Interviewer: A phenylalanine on one of the target's helices stands out at this site, with several binder side chains gathered around it. The target is mitochondrial elongation factor Ts from Dictyostelium discoideum, and the binder is a nanobody, each numbered sequentially along its chain.

Target: PTELVVQLRKKTQSPVQECKKALQASNNDMDGAIKWLLEKGKATAEKLKSRVSAEGIISVLVDSGSGKAVILEMNSETDFVSRGDIFRNLARDISKATLSNPISGGKLAENGILELDPTQVENIYPIKINITNEDGVAEEMTIKDSIVRIVSKLRENIVIRRASFIQPLNNNNNNSKSYISSYAHDSTSEKKDVGRLGSIVQFEYQGDCNNMNSLKEFANQLAIHIVSNSPSVVTVNDIPSSVLEECKNNNKNPESLYDDMVLYEQSYMYSPDHSVKQYLEILSEKLGIKNLSVKTFRRYAIGETAERV

Starting nanobody: QLQLVESGGGLVQAGGSMRLSCAASGTFSRYAMGWHRQAPGKQRELVARIYSGSTDYDDSVKGRFTISRDNTKNTVYLQMNSLKVEDTAVYYCAAGEYMGHESGWEYDYWGQGTQVTVSS

In silico complex, binder last:
Amino acid sequence: PTELVVQLRKKTQSPVQECKKALQASNNDMDGAIKWLLEKGKATAEKLKSRVSAEGIISVLVDSGSGKAVILEMNSETDFVSRGDIFRNLARDISKATLSNPISGGKLAENGILELDPTQVENIYPIKINITNEDGVAEEMTIKDSIVRIVSKLRENIVIRRASFIQPLNNNNNNSKSYISSYAHDSTSEKKDVGRLGSIVQFEYQGDCNNMNSLKEFANQLAIHIVSNSPSVVTVNDIPSSVLEECKNNNKNPESLYDDMVLYEQSYMYSPDHSVKQYLEILSEKLGIKNLSVKTFRRYAIGETAERV
Amino acid sequence: QLQLVESGGGLVQAGGSMRLSCAASGTFSRYAMGWHRQAPGKQRELVARIYSGSTDYDDSVKGRFTISRDNTKNTVYLQMNSLKVEDTAVYYCAAGEYMGHESGWEYDYWGQGTQVTVSS
């Protein structure tokens, strides 16, 4: 009946035709129809898992109070979905849930950033999402279940491709202070928290900063520099030995790698007469702090991990 | 039961501009919204659609037409610029569901239409 279809659609946010099928299959029992729709959503999500999902967004989030940050790549099948608010809000909610819950495990990379396995992210509980929109009631579930629910709504596969997590500094013995900045490149977002490119950057310093607004402005500008200039390591000493061996085997000067790979050696986008390293030294002195340095960073771009051949 | 009412149509010279409006009888924020048109003797065809902030356009109108929505007024708009005689049609507002790129769109609610006539 029309009244039950309207109620079911309002409650479940499912297409009218699916609501009709659910009620028919359940002899107009509302609870049975809801269960039918949930199980069909799970089956749909399972069928879609094999589809190639090469579009997407990068989500960045910093929790200044706890000194944590996350950068996440989430992919969809089409850019129509990835440009949409439902998809982008899910990515934001996943990032928030990742920062709000204990993280154990993951692979520790050089410079202390934690690489999270997508399955590890998917198992995080809780994420709060608002599936019903009209009542404003958020539901708690695992990240995996939230993806299933949104996949059933959008009818496109959605995957978490990768995530990296900056942990709080362990400062038991040196009184170092930390600041974290982030940037996501997206011409339509004022928050700069989702986009097709993104970065997170952790800074370390000692002493009392005499102008925190200047430090924050620089930190934000360096996050933009990292997106634009694509470094992969902080210092020359951080270049992987395998990369140096490949360079040697091709009879190339290792110094040819510096402008492409090494953040500290790059000309600073906002002060091009200085390298990033030189500018950090200048700013450290100006702010009355010591040893202002980049502890770690990550940069993501949509599609850079997919095979190109 | 959602009701849709179009307005804003009429006569315009080629090269001119016109803005169509579609008012909904209730909250429509969850629906995929679209504009379709039907020229004399032709089948109804999609012009533009919007869902969750994302938009699509028929190739014949890209760069000339813009779809937008105002959820506080329960209204969707079609801004039509650089109009051509070929744009002459009855324009219909529709609301429905996005079913994925392979399955397309299911429009459950339709307006009565508004006539747009482009004279040369």

Designer: That is the target's F80, met by the binder's Y51, S54 and D56 in CDR2 and Y98 and W105 in CDR3. Every structure and shift in binding here comes from a computer prediction, not a measurement.

Interviewer: What does H101R, in CDR3, do to predicted affinity?

Designer: It probably reduces predicted affinity, so the parent, our best design so far, stays. Histidine rests against the target's E77 and T78. With arginine the binder cannot be placed reliably, leaving the cause unclear.

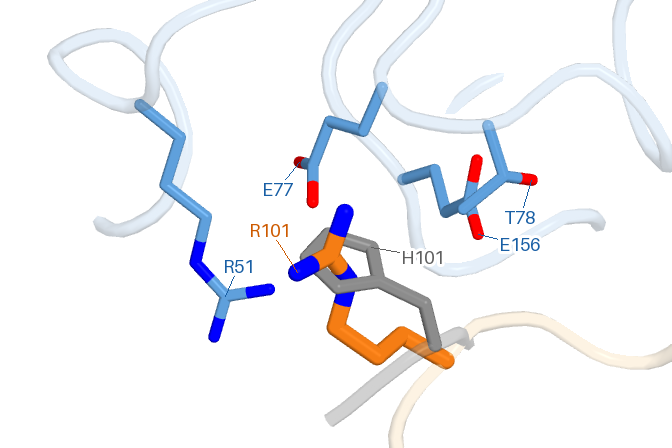
H101R near target R51, E77, T78 and E156, with the old side chain gray, the new one orange and target residues blue. Only one of the repeated predictions is pictured each time, with dashes for its possible hydrogen bonds; the text counts only contacts that most of the models share.

Interviewer: Characterise the effect of Y51K, in CDR2.

Designer: Strongly unfavourable: predicted binding suffers badly. Tyrosine lies against the target's F80 and L154, while the mutant has no dependable pose. A charged lysine presumably suits that hydrophobic patch poorly.

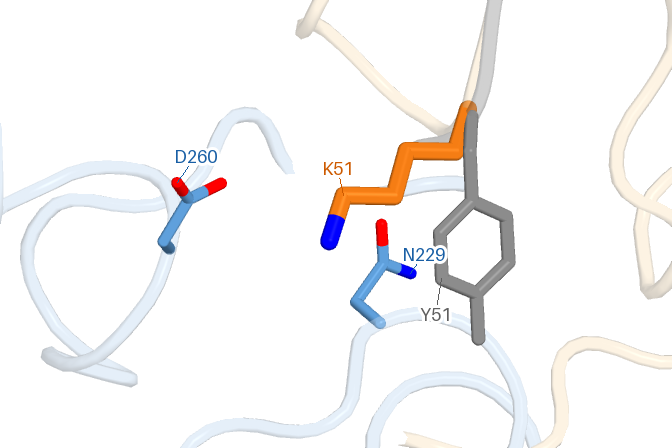
Y51K, with the old binder laid onto the new pose, beside target N229 and D260.

Interviewer: Is E102N, in CDR3, likely to hurt the interaction?

Designer: No, it is predicted to help greatly, and this mutant becomes the parent. Glutamate forms a salt bridge with the target's R51, whereas asparagine only grazes T78. The binder's Y98 trades a hydrogen bond to target E156 for contact with L154, and its H101 moves from target E77 and T78 onto F80. Removing the charge may let the loop settle against the hydrophobic patch.

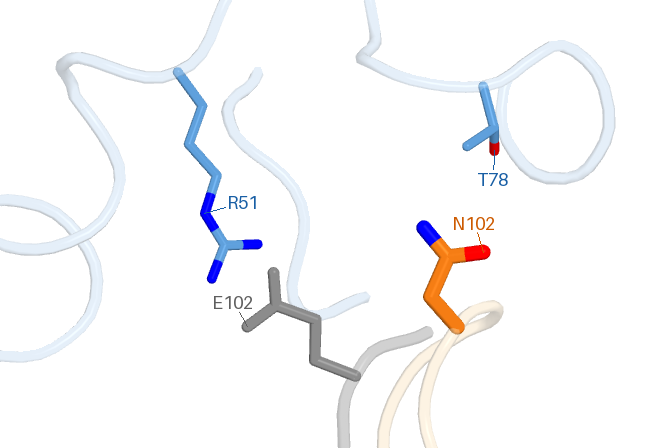
E102N beside target R51 and T78.

Interviewer: Is weaker binding predicted for E97W, in the same loop?

Designer: Yes, much weaker binding is predicted. Glutamate sits against the target's P15, and with tryptophan no convincing arrangement emerges. The large ring may not fit.

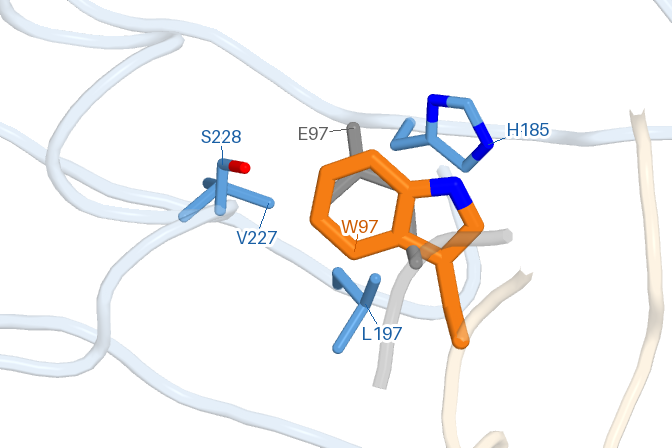
E97W, with the old binder laid onto the new pose, beside target H185, L197, V227 and S228.

Interviewer: Is the CDR1 mutant S29R expected to bind less well than the parent?

Designer: No, about as well in the prediction, and serine stays. Serine hydrogen-bonds to the target's E134. Arginine makes a salt bridge there and a hydrogen bond to N133's backbone, while the binder's E97 loses touch with target P15. Extra contacts need not bring a net gain.

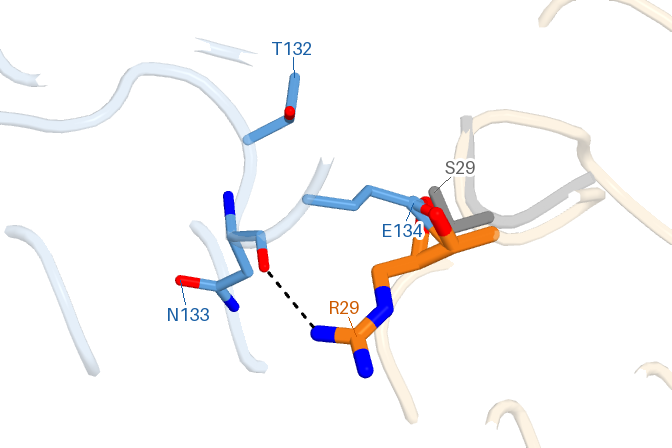
S29R beside target T132, N133 and E134.

Interviewer: What does S52Y, in CDR2, do to modelled affinity?

Designer: It sharply reduces predicted affinity. Serine nestles against the target's I86 and hydrogen-bonds to the backbone of D85 and I86. The mutant's placement is uncertain, plausibly because tyrosine is too large for so close an approach.

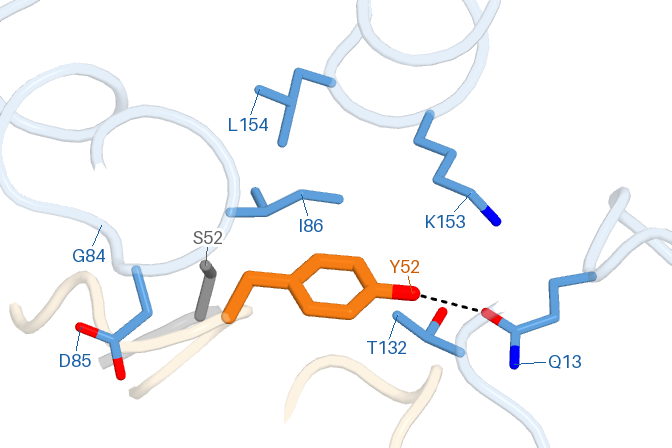
S52Y with target residues including G84, D85, I86 and L154.

Interviewer: How would you characterise H101Y?

Designer: Favourable: modelled binding improves, and the change joins E102N in the parent. Histidine touches the target's F80, while tyrosine spans both F80 and T78. The longer aromatic side chain seems to cover this surface better.

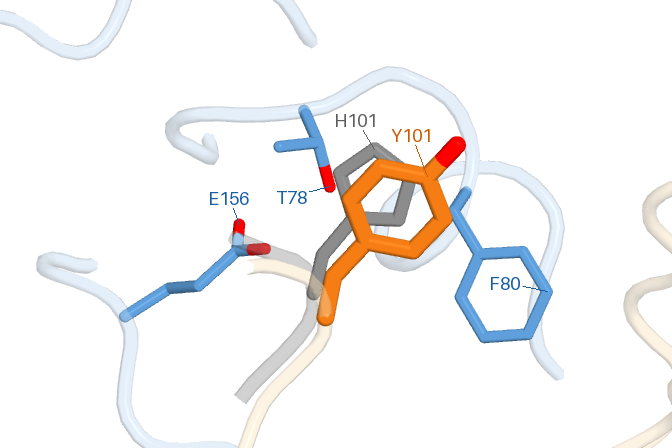
H101Y beside target T78, F80 and E156.

Interviewer: Is G53Y, in CDR2, likely to hurt?

Designer: Yes, it is expected to hurt badly. Glycine just brushes the target's D85, and tyrosine leaves the binding pose unresolved. There may be no room for a ring, or the turn may need glycine's backbone flexibility.

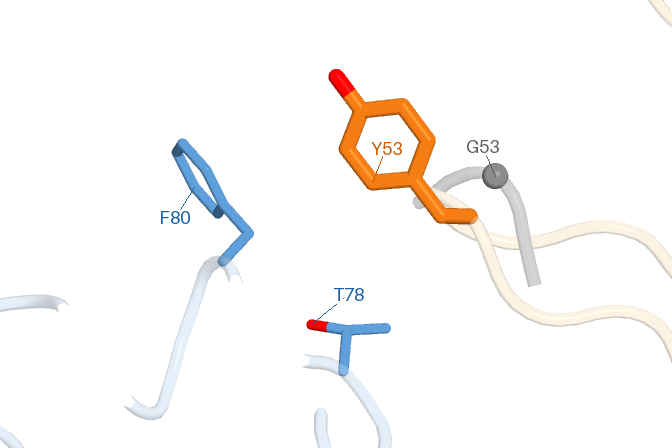
G53Y, with the old binder laid onto the new pose, beside target T78 and F80.

Interviewer: Would R30S, in CDR1, be expected to weaken binding?

Designer: No, comparable binding is expected, so the parent stands. Arginine touches the target's Q13 and forms a salt bridge with E134, but lies near the similarly positive R9. Serine hydrogen-bonds to R9 and Q13 instead. Losing an attraction and a repulsion together may even out.

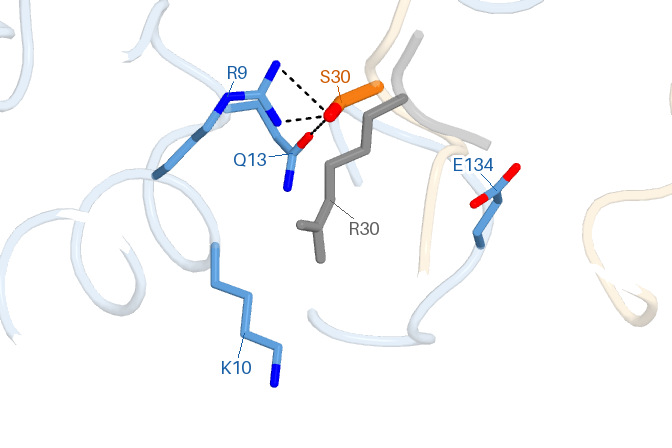
R30S beside target R9, K10, Q13 and E134.

Interviewer: Is the R30N mutant predicted to bind less well?

Designer: No, computed binding is about level, and the change is not kept. Asparagine replaces arginine's charge interactions with hydrogen bonds to the target's Q13 and N133. Elsewhere, the binder's Y31 gains contact with target R9, while its Y101 loses target T78. This looks like another even trade.

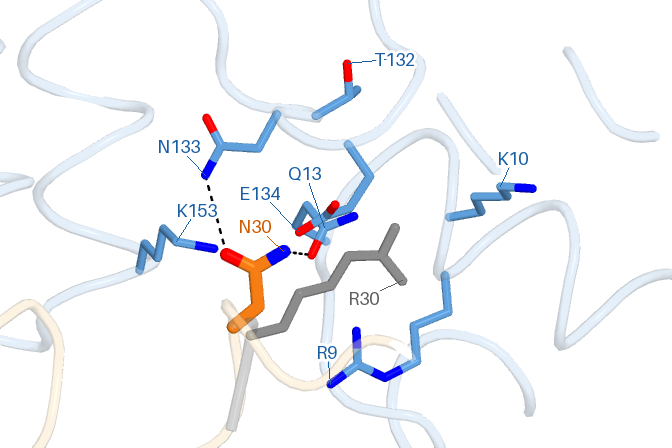
R30N with target residues including R9, Q13, N133 and E134.

Interviewer: And what does R30D do to computed affinity?

Designer: It raises predicted affinity slightly, and is carried forward. Aspartate gives up the target's E134 and Q13 but forms a salt bridge with R9. Turning repulsion into attraction may account for the small edge.

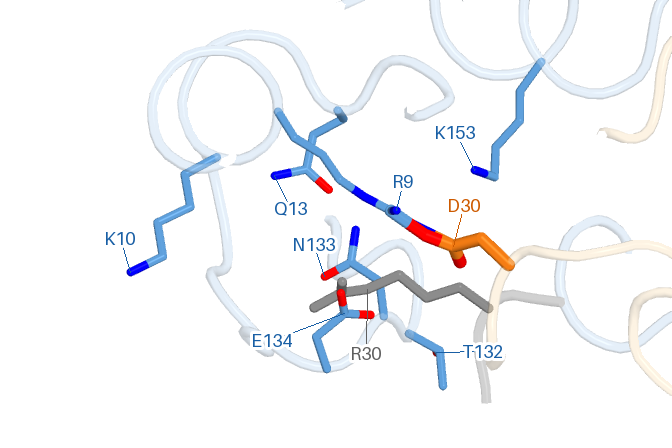
R30D with target residues including R9, K10, Q13 and E134.

Interviewer: Characterise the effect of W105I, in CDR3.

Designer: Neutral: predicted binding is essentially unaltered, and tryptophan stays. It leans on the target's F80, whereas isoleucine makes no lasting contact. New hydrogen bonds from the binder's S29 and D30 may compensate, or the other rings may cover F80 well enough.

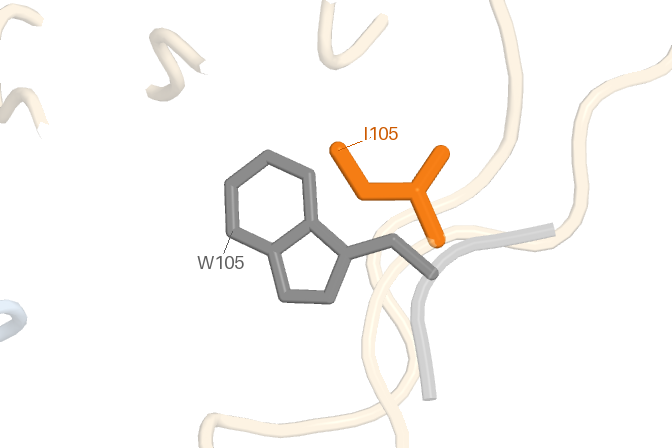
W105I, with the old binder laid onto the new pose and no target residue close enough to draw.

Interviewer: Is D30L likely to hurt the interaction?

Designer: No, it is predicted to stay about the same, and the parent keeps aspartate. Leucine loses the salt bridge but lies against the target's R9 and Q13, and the binder's Y31 also reaches R9. Packing can apparently stand in for charge pairing here.

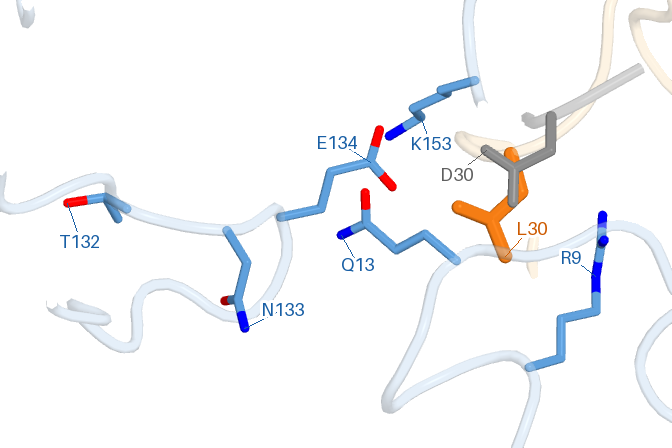
D30L with target residues including R9, Q13 and E134.

Interviewer: Would Y101L be expected to bind less well than the parent?

Designer: Yes, it is predicted to bind more weakly. Leucine keeps tyrosine's contact with the target's T78 but misses F80. Despite some gains elsewhere, the binder's Y98 also comes away from target F80 and L154. A ring at 101 may both cover F80 and support its neighbour.

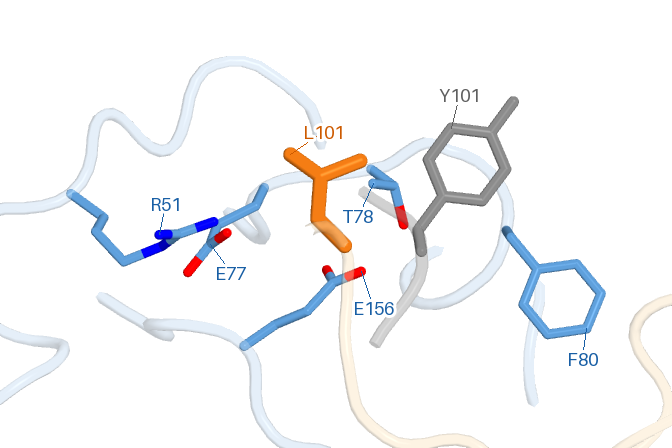
Y101L beside target R51, E77, T78, F80 and E156.

Interviewer: Which design ranks highest overall?

Designer: R30D/H101Y/E102N, with a confidently modelled interface and far better predicted binding than the start.

Its sequence: QLQLVESGGGLVQAGGSMRLSCAASGTFSDYAMGWHRQAPGKQRELVARIYSGSTDYDDSVKGRFTISRDNTKNTVYLQMNSLKVEDTAVYYCAAGEYMGYNSGWEYDYWGQGTQVTVSS

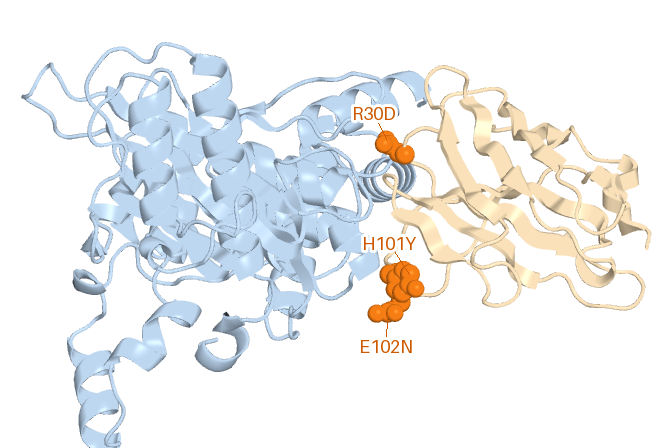
The whole final complex, with the target pale blue, the binder pale orange and side chains that differ from the start as orange spheres.

Interviewer: So what does this target want from a binder?

Designer: The predictions favour aromatic rings around the target's F80, supplied by the binder's Y51, Y98 and Y101, although Y98 is never varied. They favour small residues at binder positions 52 and 53, where serine bonds to the backbone of a target helix, and strongly prefer neutral asparagine to glutamate at 102. Binder positions 29, 30 and 105 are more forgiving, with aspartate at 30 slightly ahead of arginine opposite the target's R9, and leucine comparable to aspartate.

They disfavour bulky rings at binder positions 52, 53 and 97, lysine at 51, and leucine or probably arginine at 101. In these models, a salt bridge can often be spared, while aromatic cover over F80 and a close CDR2 fit appear to carry the interface.